Antibody variants against a molybdenum cofactor guanylyltransferase

The target was the molybdenum cofactor guanylyltransferase of Collibacillus ludicampi: MGSPKALLPFAGRPLIAHLAERMLRLTDDVVVVTNEAERYHFLQNVRFQADLFPGQGPLAGVQAGLQQIRHEQAWVLGCDLPFVSVDILHRIGKIACEKQADAVIPYDETREYPVMAVYSKRTQQIAYELLRRRENRMRGFISVLTDRGFQIHRVSTEQFRDVDHRLLSFFNMNTPDDYRMALSLWDTFANGL

The starting antibody Fv, numbered sequentially along each chain, was: VH: EVQLVESGGGLVQPGGSLRLSCAASGYTISDYPMNWVRQAPGKGLEWMGWIFNNPEYTIYADSVKGRFTFSLDTSKSTAYLQMNSLRAEDTAVYYCARGSYEGAFDYWGQGTLVTVSS VL: DIQMTQSPSSLSASVGDRVTITCKASQNIKKYLAWYQQKPGKAPKALIYSASNLVSGVPYRFSGSGSGTDFTLTISSLQPEDFATYYCQQYNSTPFTFGQGTKVEIK

Co-folded model of the target and the binder:
Amino acid sequence: MGSPKALLPFAGRPLIAHLAERMLRLTDDVVVVTNEAERYHFLQNVRFQADLFPGQGPLAGVQAGLQQIRHEQAWVLGCDLPFVSVDILHRIGKIACEKQADAVIPYDETREYPVMAVYSKRTQQIAYELLRRRENRMRGFISVLTDRGFQIHRVSTEQFRDVDHRLLSFFNMNTPDDYRMALSLWDTFANGL
Amino acid sequence: EVQLVESGGGLVQPGGSLRLSCAASGYTISDYPMNWVRQAPGKGLEWMGWIFNNPEYTIYADSVKGRFTFSLDTSKSTAYLQMNSLRAEDTAVYYCARGSYEGAFDYWGQGTLVTVSS
Amino acid sequence: DIQMTQSPSSLSASVGDRVTITCKASQNIKKYLAWYQQKPGKAPKALIYSASNLVSGVPYRFSGSGSGTDFTLTISSLQPEDFATYYCQQYNSTPFTFGQGTKVEIK
Repeated sequence: MGSPKALLPFAGRPLIAHLAERMLRLTDDVVVVTNEAERYHFLQNVRFQADLFPGQGPLAGVQAGLQQIRHEQAWVLGCDLPFVSVDILHRIGKIACEKQADAVIPYDETREYPVMAVYSKRTQQIAYELLRRRENRMRGFISVLTDRGFQIHRVSTEQFRDVDHRLLSFFNMNTPDDYRMALSLWDTFANGL
Repeated sequence: EVQLVESGGGLVQPGGSLRLSCAASGYTISDYPMNWVRQAPGKGLEWMGWIFNNPEYTIYADSVKGRFTFSLDTSKSTAYLQMNSLRAEDTAVYYCARGSYEGAFDYWGQGTLVTVSS
Repeated sequence: DIQMTQSPSSLSASVGDRVTITCKASQNIKKYLAWYQQKPGKAPKALIYSASNLVSGVPYRFSGSGSGTDFTLTISSLQPEDFATYYCQQYNSTPFTFGQGTKVEIK
């Protein structure tokens, strides 16, 4: 896409503005990880953090965000989930708290969703070490966490259909056609988020 | 200093066509949605849709869908409104307005009058 | 489509008066409401966004409040330059819709 996904408009406002508002309903400690903070000055009540490993993908953002949070756990959310539900995020946060998990990661029959997940702050040190070695894949990060005895809890997306029948919370927007589809669905499904 | 300047308005017969231009300066036109709003004489404001460039994305209000087309030329920093099959009820002042990231329309052009009359 | 209904349609007031204009949405629009001022022959000018946030450069005598379906624009002490037509606009959902306008005139 030619513009950052975070700035794509929905109802005339950037996607990241919608996502930040949803996160602020869950917590007052919201960190936006970007190396271009000046582009996002319109966001209110958030903090900005640059990542230490530019160009190394989502894990770099995860590491930087987790290092900066004030709590022991955080929701980690990619900027490509236009329909992410506060109710679902609340549920996975509750699981993380009750299990004292180091990660709570949704999955379905085809994939995991590691950037719609909860991670403990202590996992950032593993991310940092992997990024120094240029081992920047989220799957590899989770694998190393598992091998080192971190508590990983995986949850099926099927259990969320009572609040999100179509599982739109897990819709990834990666292409121009994805954005066109998201726009066509927005007025019907986004208001309840 | 952001400025928007509409042009291309005028008198046209029913069934005719016009193209309006909205020249933008002081910012990168592809970074913000461009909205089109019209106001019939003595009436209120009607939102007609928006275009977001890069790649071009559009939403049209039902009242103009199929007859009006938005486009952008980023090299000229200009938005266009192509109006076809014009009707008397399309008589209005036509504005372009930049969508802010906060949601309101923060900069408006001065408007250009389109009169559709036999 | 979300209808926006303003009250009153017009009012007469004197310089120094407190003026209140209301806007009611047909559906919950959360806080996604803007207020505009339009003088004759001019384009609208944004005053308020997100129901209560003052646009930079707008005098502090303007204020907005409300959420959900009921919203209010208040001018605490009307000035000669405030005689205009005021519009609310929702941007919660497309099509974006405006109220029918409130004309504020000299008494």

All structures and binding effects described here were computed, and none was measured in a laboratory.

Predicted binding fell sharply after VH Tyr101Val, VL Tyr91Trp and VL Thr94His, and no reliable pose emerged. In the starting design, VH Tyr101 in CDR-H3 lay against target Leu7, Pro14 and Phe42. In CDR-L3, Tyr91 rested on target Arg13 and Thr94 hydrogen-bonded to target Asp187. Valine may have been too short to stand in for the ring, but any of the replacements could have been responsible.

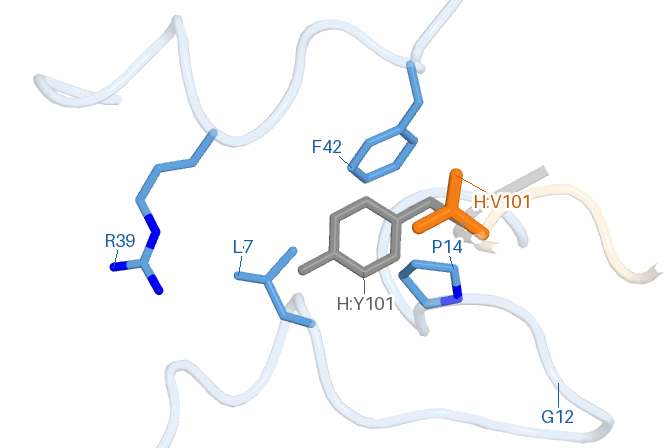
VH Tyr101Val near target Leu7, Pro14 and Phe42, with the old side chain gray, the new one orange and target residues blue. Dashes in these pictures mark polar contacts in a single prediction; some don't hold up in repeat predictions, and the text doesn't count them.

VL Asn92Arg with VL Thr94Ser brought a predicted gain in complex formation. Asn92 had hydrogen-bonded only to target Asn191. The longer arginine kept that bond, lay against target Trp186 and Asp187, and bonded to their backbones, which probably suited its many hydrogen-bond donors. Ser94 only grazed Asp187, while VH Asp31 gained a salt bridge to target Arg39. Both replacements were carried forward.

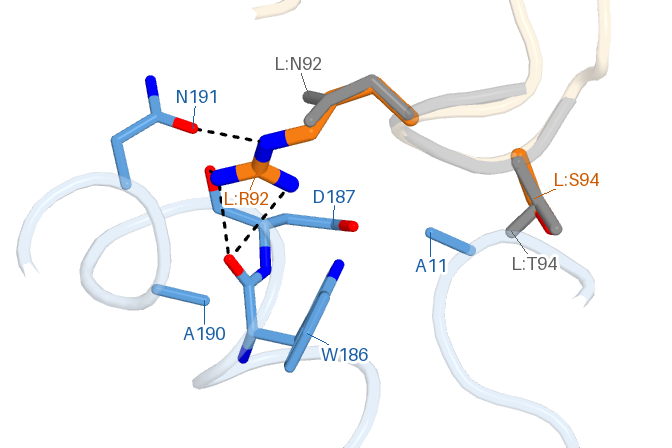
VL Asn92Arg and Thr94Ser near target Trp186, Asp187 and Asn191, with the old binder laid onto the new pose.

Much weaker binding was computed for VH Phe52Ile, Tyr57Ile and Ile59Trp, all in CDR-H2, and the complex could not be placed with confidence. Phe52 had covered target Ser3 and Leu7 through Pro9, Tyr57 had met target Leu8, Pro176 and Tyr179, and Ile59 had touched target Leu183. This largely nonpolar surface may favor flat rings at 52 and 57 over branched side chains.

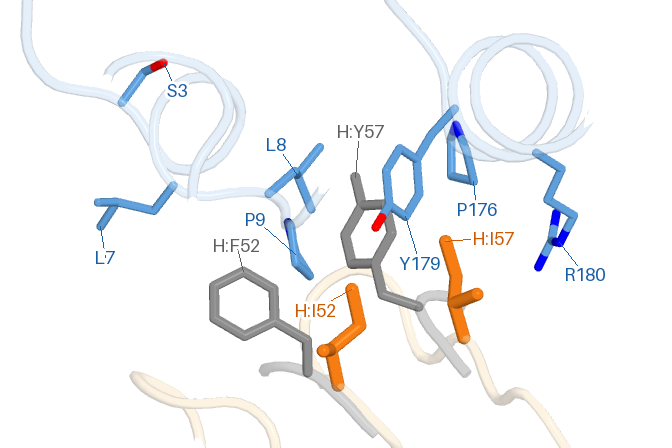
VH Phe52Ile and Tyr57Ile beside target Leu8, Pro9, Pro176 and Tyr179.

I'd call VH Glu102Tyr, VH Gly103Trp and VL Tyr32Phe a heavy loser for predicted binding. No dependable pose remained. VH Glu102 and Gly103 had brushed target Arg13, the glycine also skimming target Ala11 and Gly12, so large rings may have crowded that loop. VL Tyr32, in CDR-L1, had rested on target Ala11, His18 and Trp186.

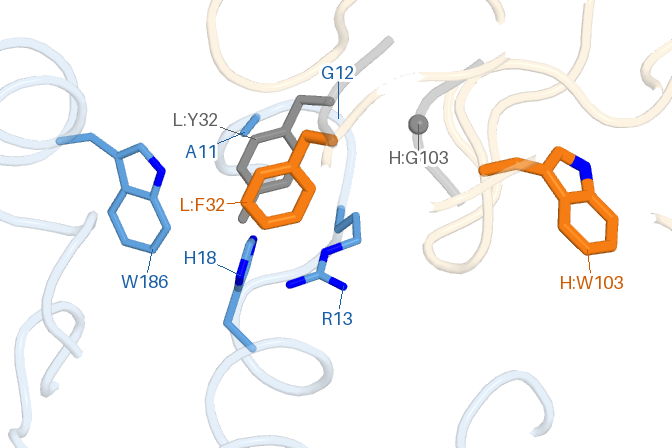
VL Tyr32Phe and VH Gly103Trp near target Ala11, Arg13, His18 and Trp186.

After VL Asn28Gln and VL Tyr91Trp, expected binding was greatly reduced and the pose was uncertain. Asn28 had bonded to target Asn191 through its backbone, which glutamine could also offer. Tyr91 had only skimmed target Ala11 and Gly12. Suspicion therefore fell on the bulkier tryptophan, though it was never tested alone.

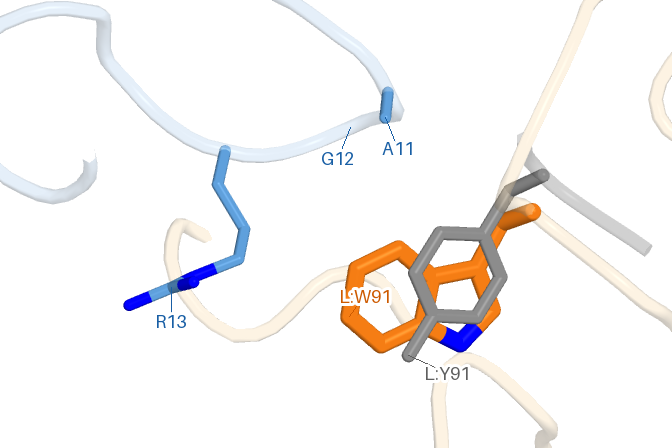
VL Tyr91Trp beside target Ala11, Gly12 and Arg13.

The modelled consequence of VH Pro33Ile, Tyr101His and Glu102Asp was a gain in binding. Ile33 in CDR-H1 kept proline's contact with target Pro9 and added target Gly12, plausibly covering more of the loop. His101 preserved a ring against target Pro14 and Phe42, and Asp102 stayed at the fringe of target Arg13. All three joined the best design so far, their separate contributions unknown.

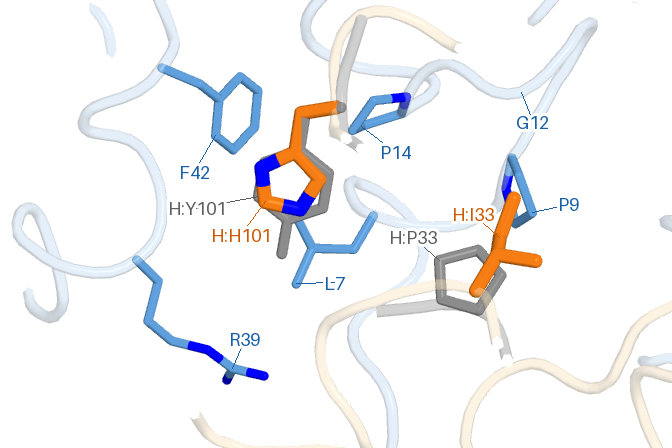
VH Tyr101His and Pro33Ile near target Pro9, Gly12, Pro14 and Phe42.

For VH Ile33Ser, VL Ser93Tyr and VL Phe96Asn, the computation gave far weaker binding. The small, polar Ser33 lost hold of target Pro9 and Gly12, and Asn96 lost a faint contact with Gly12. Tyr93 leaned on target Asp187 where serine had hydrogen-bonded, and neighboring VL Arg92 lost its bonds to target Trp186. Lost packing and lost bonds probably both mattered.

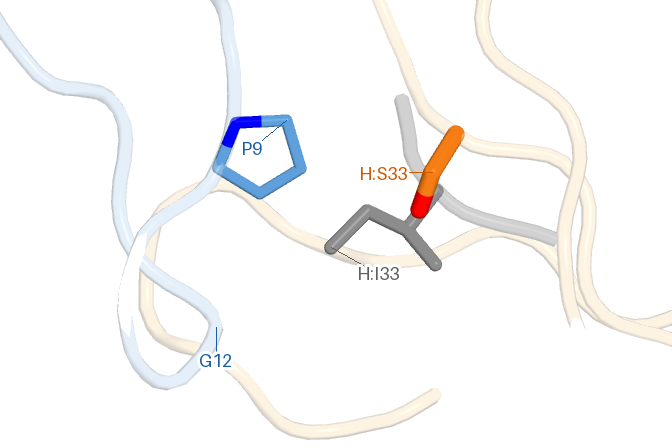
VH Ile33Ser beside target Pro9 and Gly12.

I'd rate VH Tyr32Leu, VH Asn53Leu and VL Tyr91Asp a major predicted setback. The variant had no trustworthy pose. VH Tyr32 had made no lasting contact, VH Asn53 had touched target Ser3, and VL Tyr91 had grazed target Ala11 and Gly12. Such light contacts explained little, although Tyr91 may have helped support the binding loops.

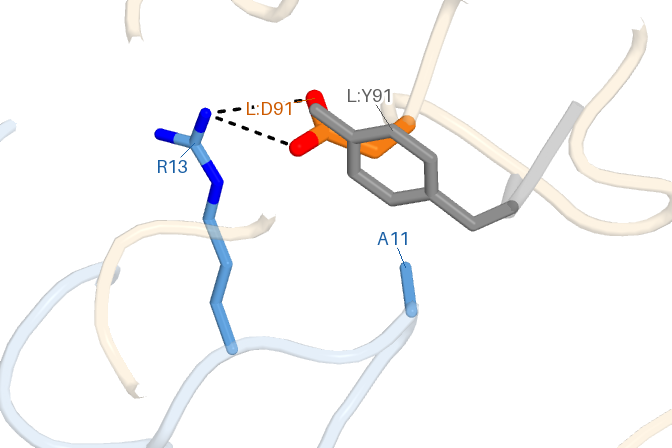
VL Tyr91Asp near target Ala11 and Arg13.

Binding after VH Tyr32Leu, VH Phe52Trp and VL Arg92His was predicted to be much reduced. Leu32 stayed clear of the target, and Trp52 kept target Leu8 and Pro9 while trading Leu7 for Ser3. The shorter His92 merely touched target Asn191, giving up arginine's hydrogen bonds. The pose shifted, breaking the salt bridge to target Arg39 and bringing VL Lys30 near the like-charged target Arg25.

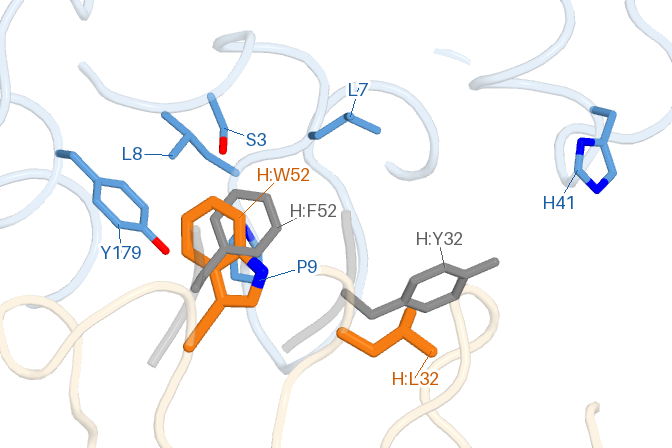
VH Phe52Trp and Tyr32Leu with target Ser3, Leu7, Leu8 and Pro9.

VH Ile59Tyr with VH Ser100Gly meant a predicted loss for complex formation. Tyr59 gave up a faint contact with target Leu183, which VH Trp50 picked up, and Gly100 grazed target Gly12 just as serine had. The contacts did not account for the decline, though glycine may have loosened CDR-H3.

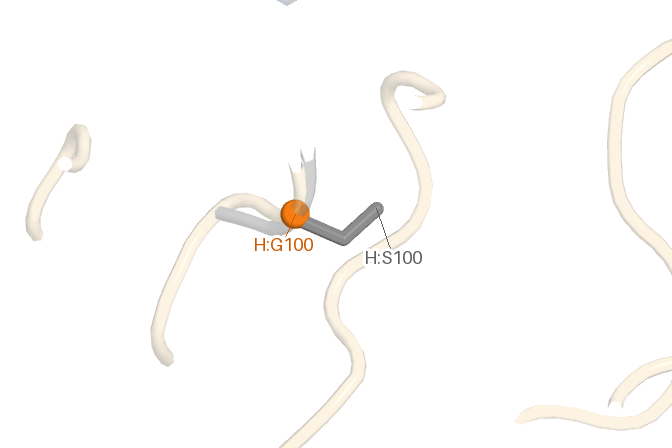
VH Ser100Gly, with no target residue close enough to be drawn.

Tighter binding was computed for VH Asn53Asp, VL Asn53Ser and VL Pro95Arg. VH Asn53 had simply touched target Ser3, whereas aspartate, a good acceptor, hydrogen-bonded to both its side chain and its backbone. The VH His101 backbone gained a bond to target Arg13, although VL Arg92 and Ser93 lost bonds to target Asp187. Neither VL replacement made a lasting target contact, so aspartate was the likeliest contributor, without proof. All three were kept.

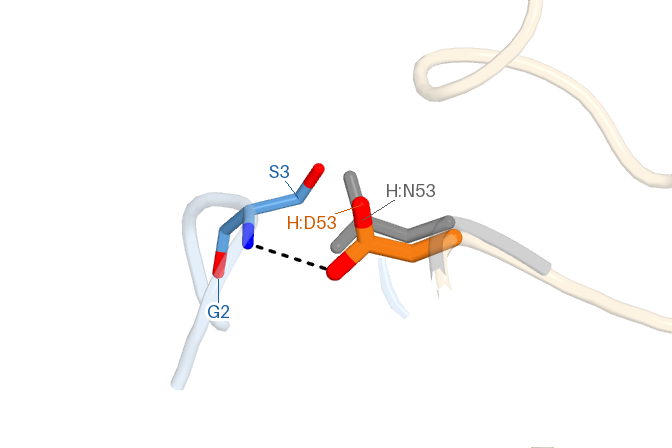
VH Asn53Asp beside target Gly2 and Ser3.

I'd count VH Trp50Ser, VH Gly103Asp and VL Ser93Leu as a severe loss in modelled binding. No convincing pose was found. Trp50 in CDR-H2 had spanned target Pro9, Tyr179 and Leu183, a hydrophobic patch that serine could hardly cover. VH Gly103 had skimmed target Gly12 and Arg13, perhaps leaving no room for aspartate, and VL Ser93 had only brushed target Asp187.

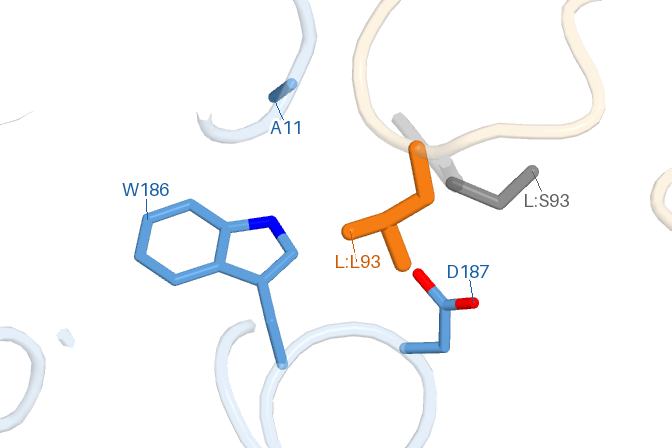
VL Ser93Leu near target Trp186 and Asp187, with the variant laid onto the earlier design's pose.

Predicted binding was reduced after VH Trp50Val, VL Arg92His and VL Ser93Lys. Val50 lost all of tryptophan's contacts, and His92 bonded to target Asn191 but let go of target Trp186. Lys93 added bonds to Asn191 and the backbone of target Asp187, which may have partly compensated. The pose shifted, and VH Phe52 slipped off target Ser3 and Leu7.

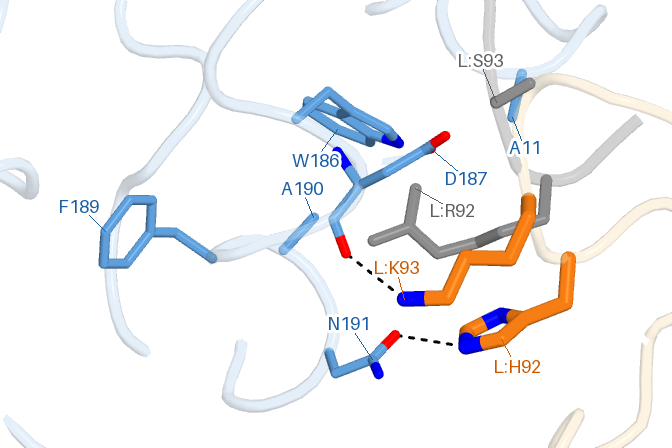
VL Arg92His and Ser93Lys near target Trp186, Asp187 and Asn191.

VH Glu56Tyr, His101Phe and Gly103Gln carried a large predicted cost for complex formation, leaving the pose unresolved. Glu56 had lain against target Pro176 and bonded through its backbone to target Arg180. Phenylalanine at 101 preserved a ring of the kind that had met target Pro14 and Phe42, so crowding by Gln103 beside target Gly12 and Arg13 seemed a likelier cause, though not an isolated one.

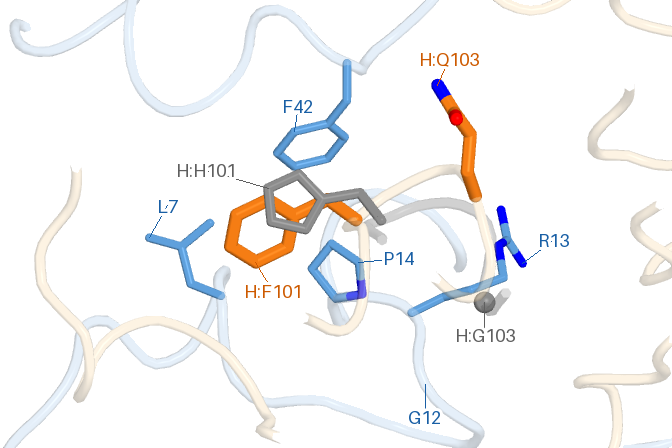
VH His101Phe and Gly103Gln near target Gly12, Arg13, Pro14 and Phe42.

Computed binding was far weaker for VH Glu56Ile, VH Tyr57Phe and VL Arg92Lys. Ile56 lost target Pro176 and Arg180, while Phe57 held target Pro176 and Tyr179 but exchanged Met1 and Leu8 for Arg180. Lys92 bonded only to the backbone of target Asp187, losing target Trp186 and Asn191. Positive charge alone apparently did not reproduce the contacts of arginine's broad guanidinium group.

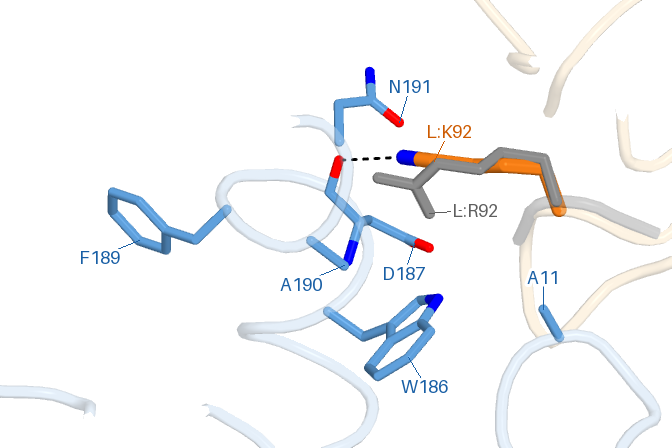
VL Arg92Lys near target Trp186, Asp187 and Asn191.

I'd judge VH Trp50Tyr, VL Asn28Ser and VL Phe96Leu a large step back in expected binding. Tyr50 kept target Pro9 and hydrogen-bonded to target Tyr179, but no longer packed against Tyr179 or Leu183. Ser28 retained the backbone bond to target Asn191, and Leu96 rested on target Ala11. VH Asp53 and His101 also lost bonds, to the target Ser3 backbone and Arg13 respectively. The smaller ring at 50 may have seated VH less well.

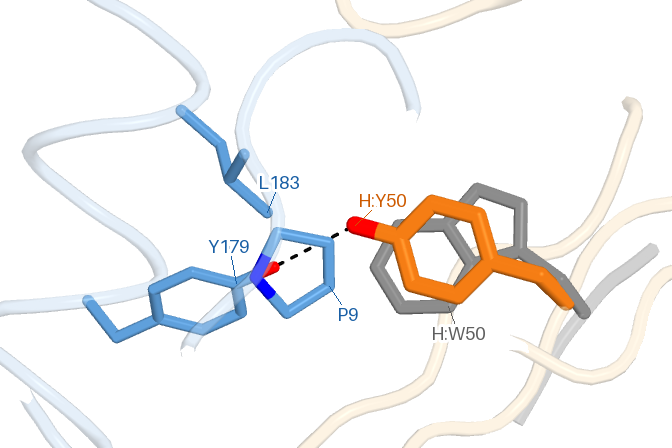
VH Trp50Tyr against target Pro9, Tyr179 and Leu183.

The best design overall carried VH Pro33Ile, Asn53Asp, Tyr101His and Glu102Asp, with VL Asn53Ser, Asn92Arg, Thr94Ser and Pro95Arg. Its interface was modelled with confidence, and its predicted binding far exceeded that of the start.

Its sequence was: VH: EVQLVESGGGLVQPGGSLRLSCAASGYTISDYIMNWVRQAPGKGLEWMGWIFDNPEYTIYADSVKGRFTFSLDTSKSTAYLQMNSLRAEDTAVYYCARGSHDGAFDYWGQGTLVTVSS VL: DIQMTQSPSSLSASVGDRVTITCKASQNIKKYLAWYQQKPGKAPKALIYSASSLVSGVPYRFSGSGSGTDFTLTISSLQPEDFATYYCQQYRSSRFTFGQGTKVEIK

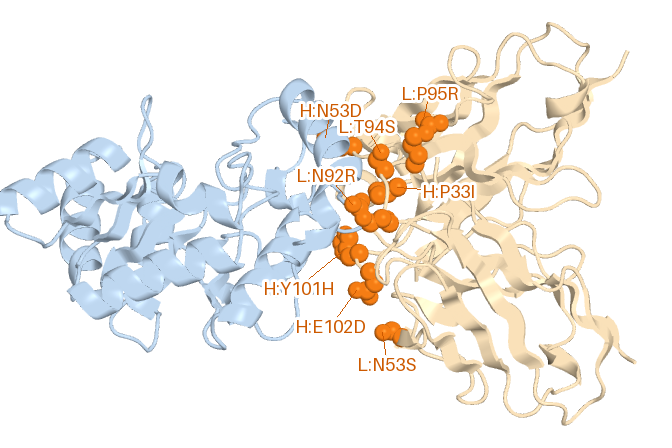
The whole final complex, with the target pale blue, the binder pale orange and side chains that differ from the start as orange spheres.

On VH, the predictions favored broad nonpolar coverage of target Leu7 through Pro9, Pro176, Tyr179 and Leu183, supplied by Trp50, Phe52, Tyr57 and Ile33. They also favored a ring such as His101 against target Pro14 and Phe42, and acidic side chains at VH 31 and 53 for target Arg39 and Ser3. On VL, they favored Arg92 reaching target Trp186 and Asn191, supported by Asn28 and Lys30 at Asn191, Tyr32 at target Ala11 and His18, and a small hydroxyl side chain at 94 for target Asp187.

The predictions disfavored shrinking VH Trp50, adding a side chain at VH Gly103, and replacing VH Phe52, VH Tyr57, VL Tyr91 or VL Arg92. Every variant combined several replacements, so these preferences remain inferences from recurring patterns.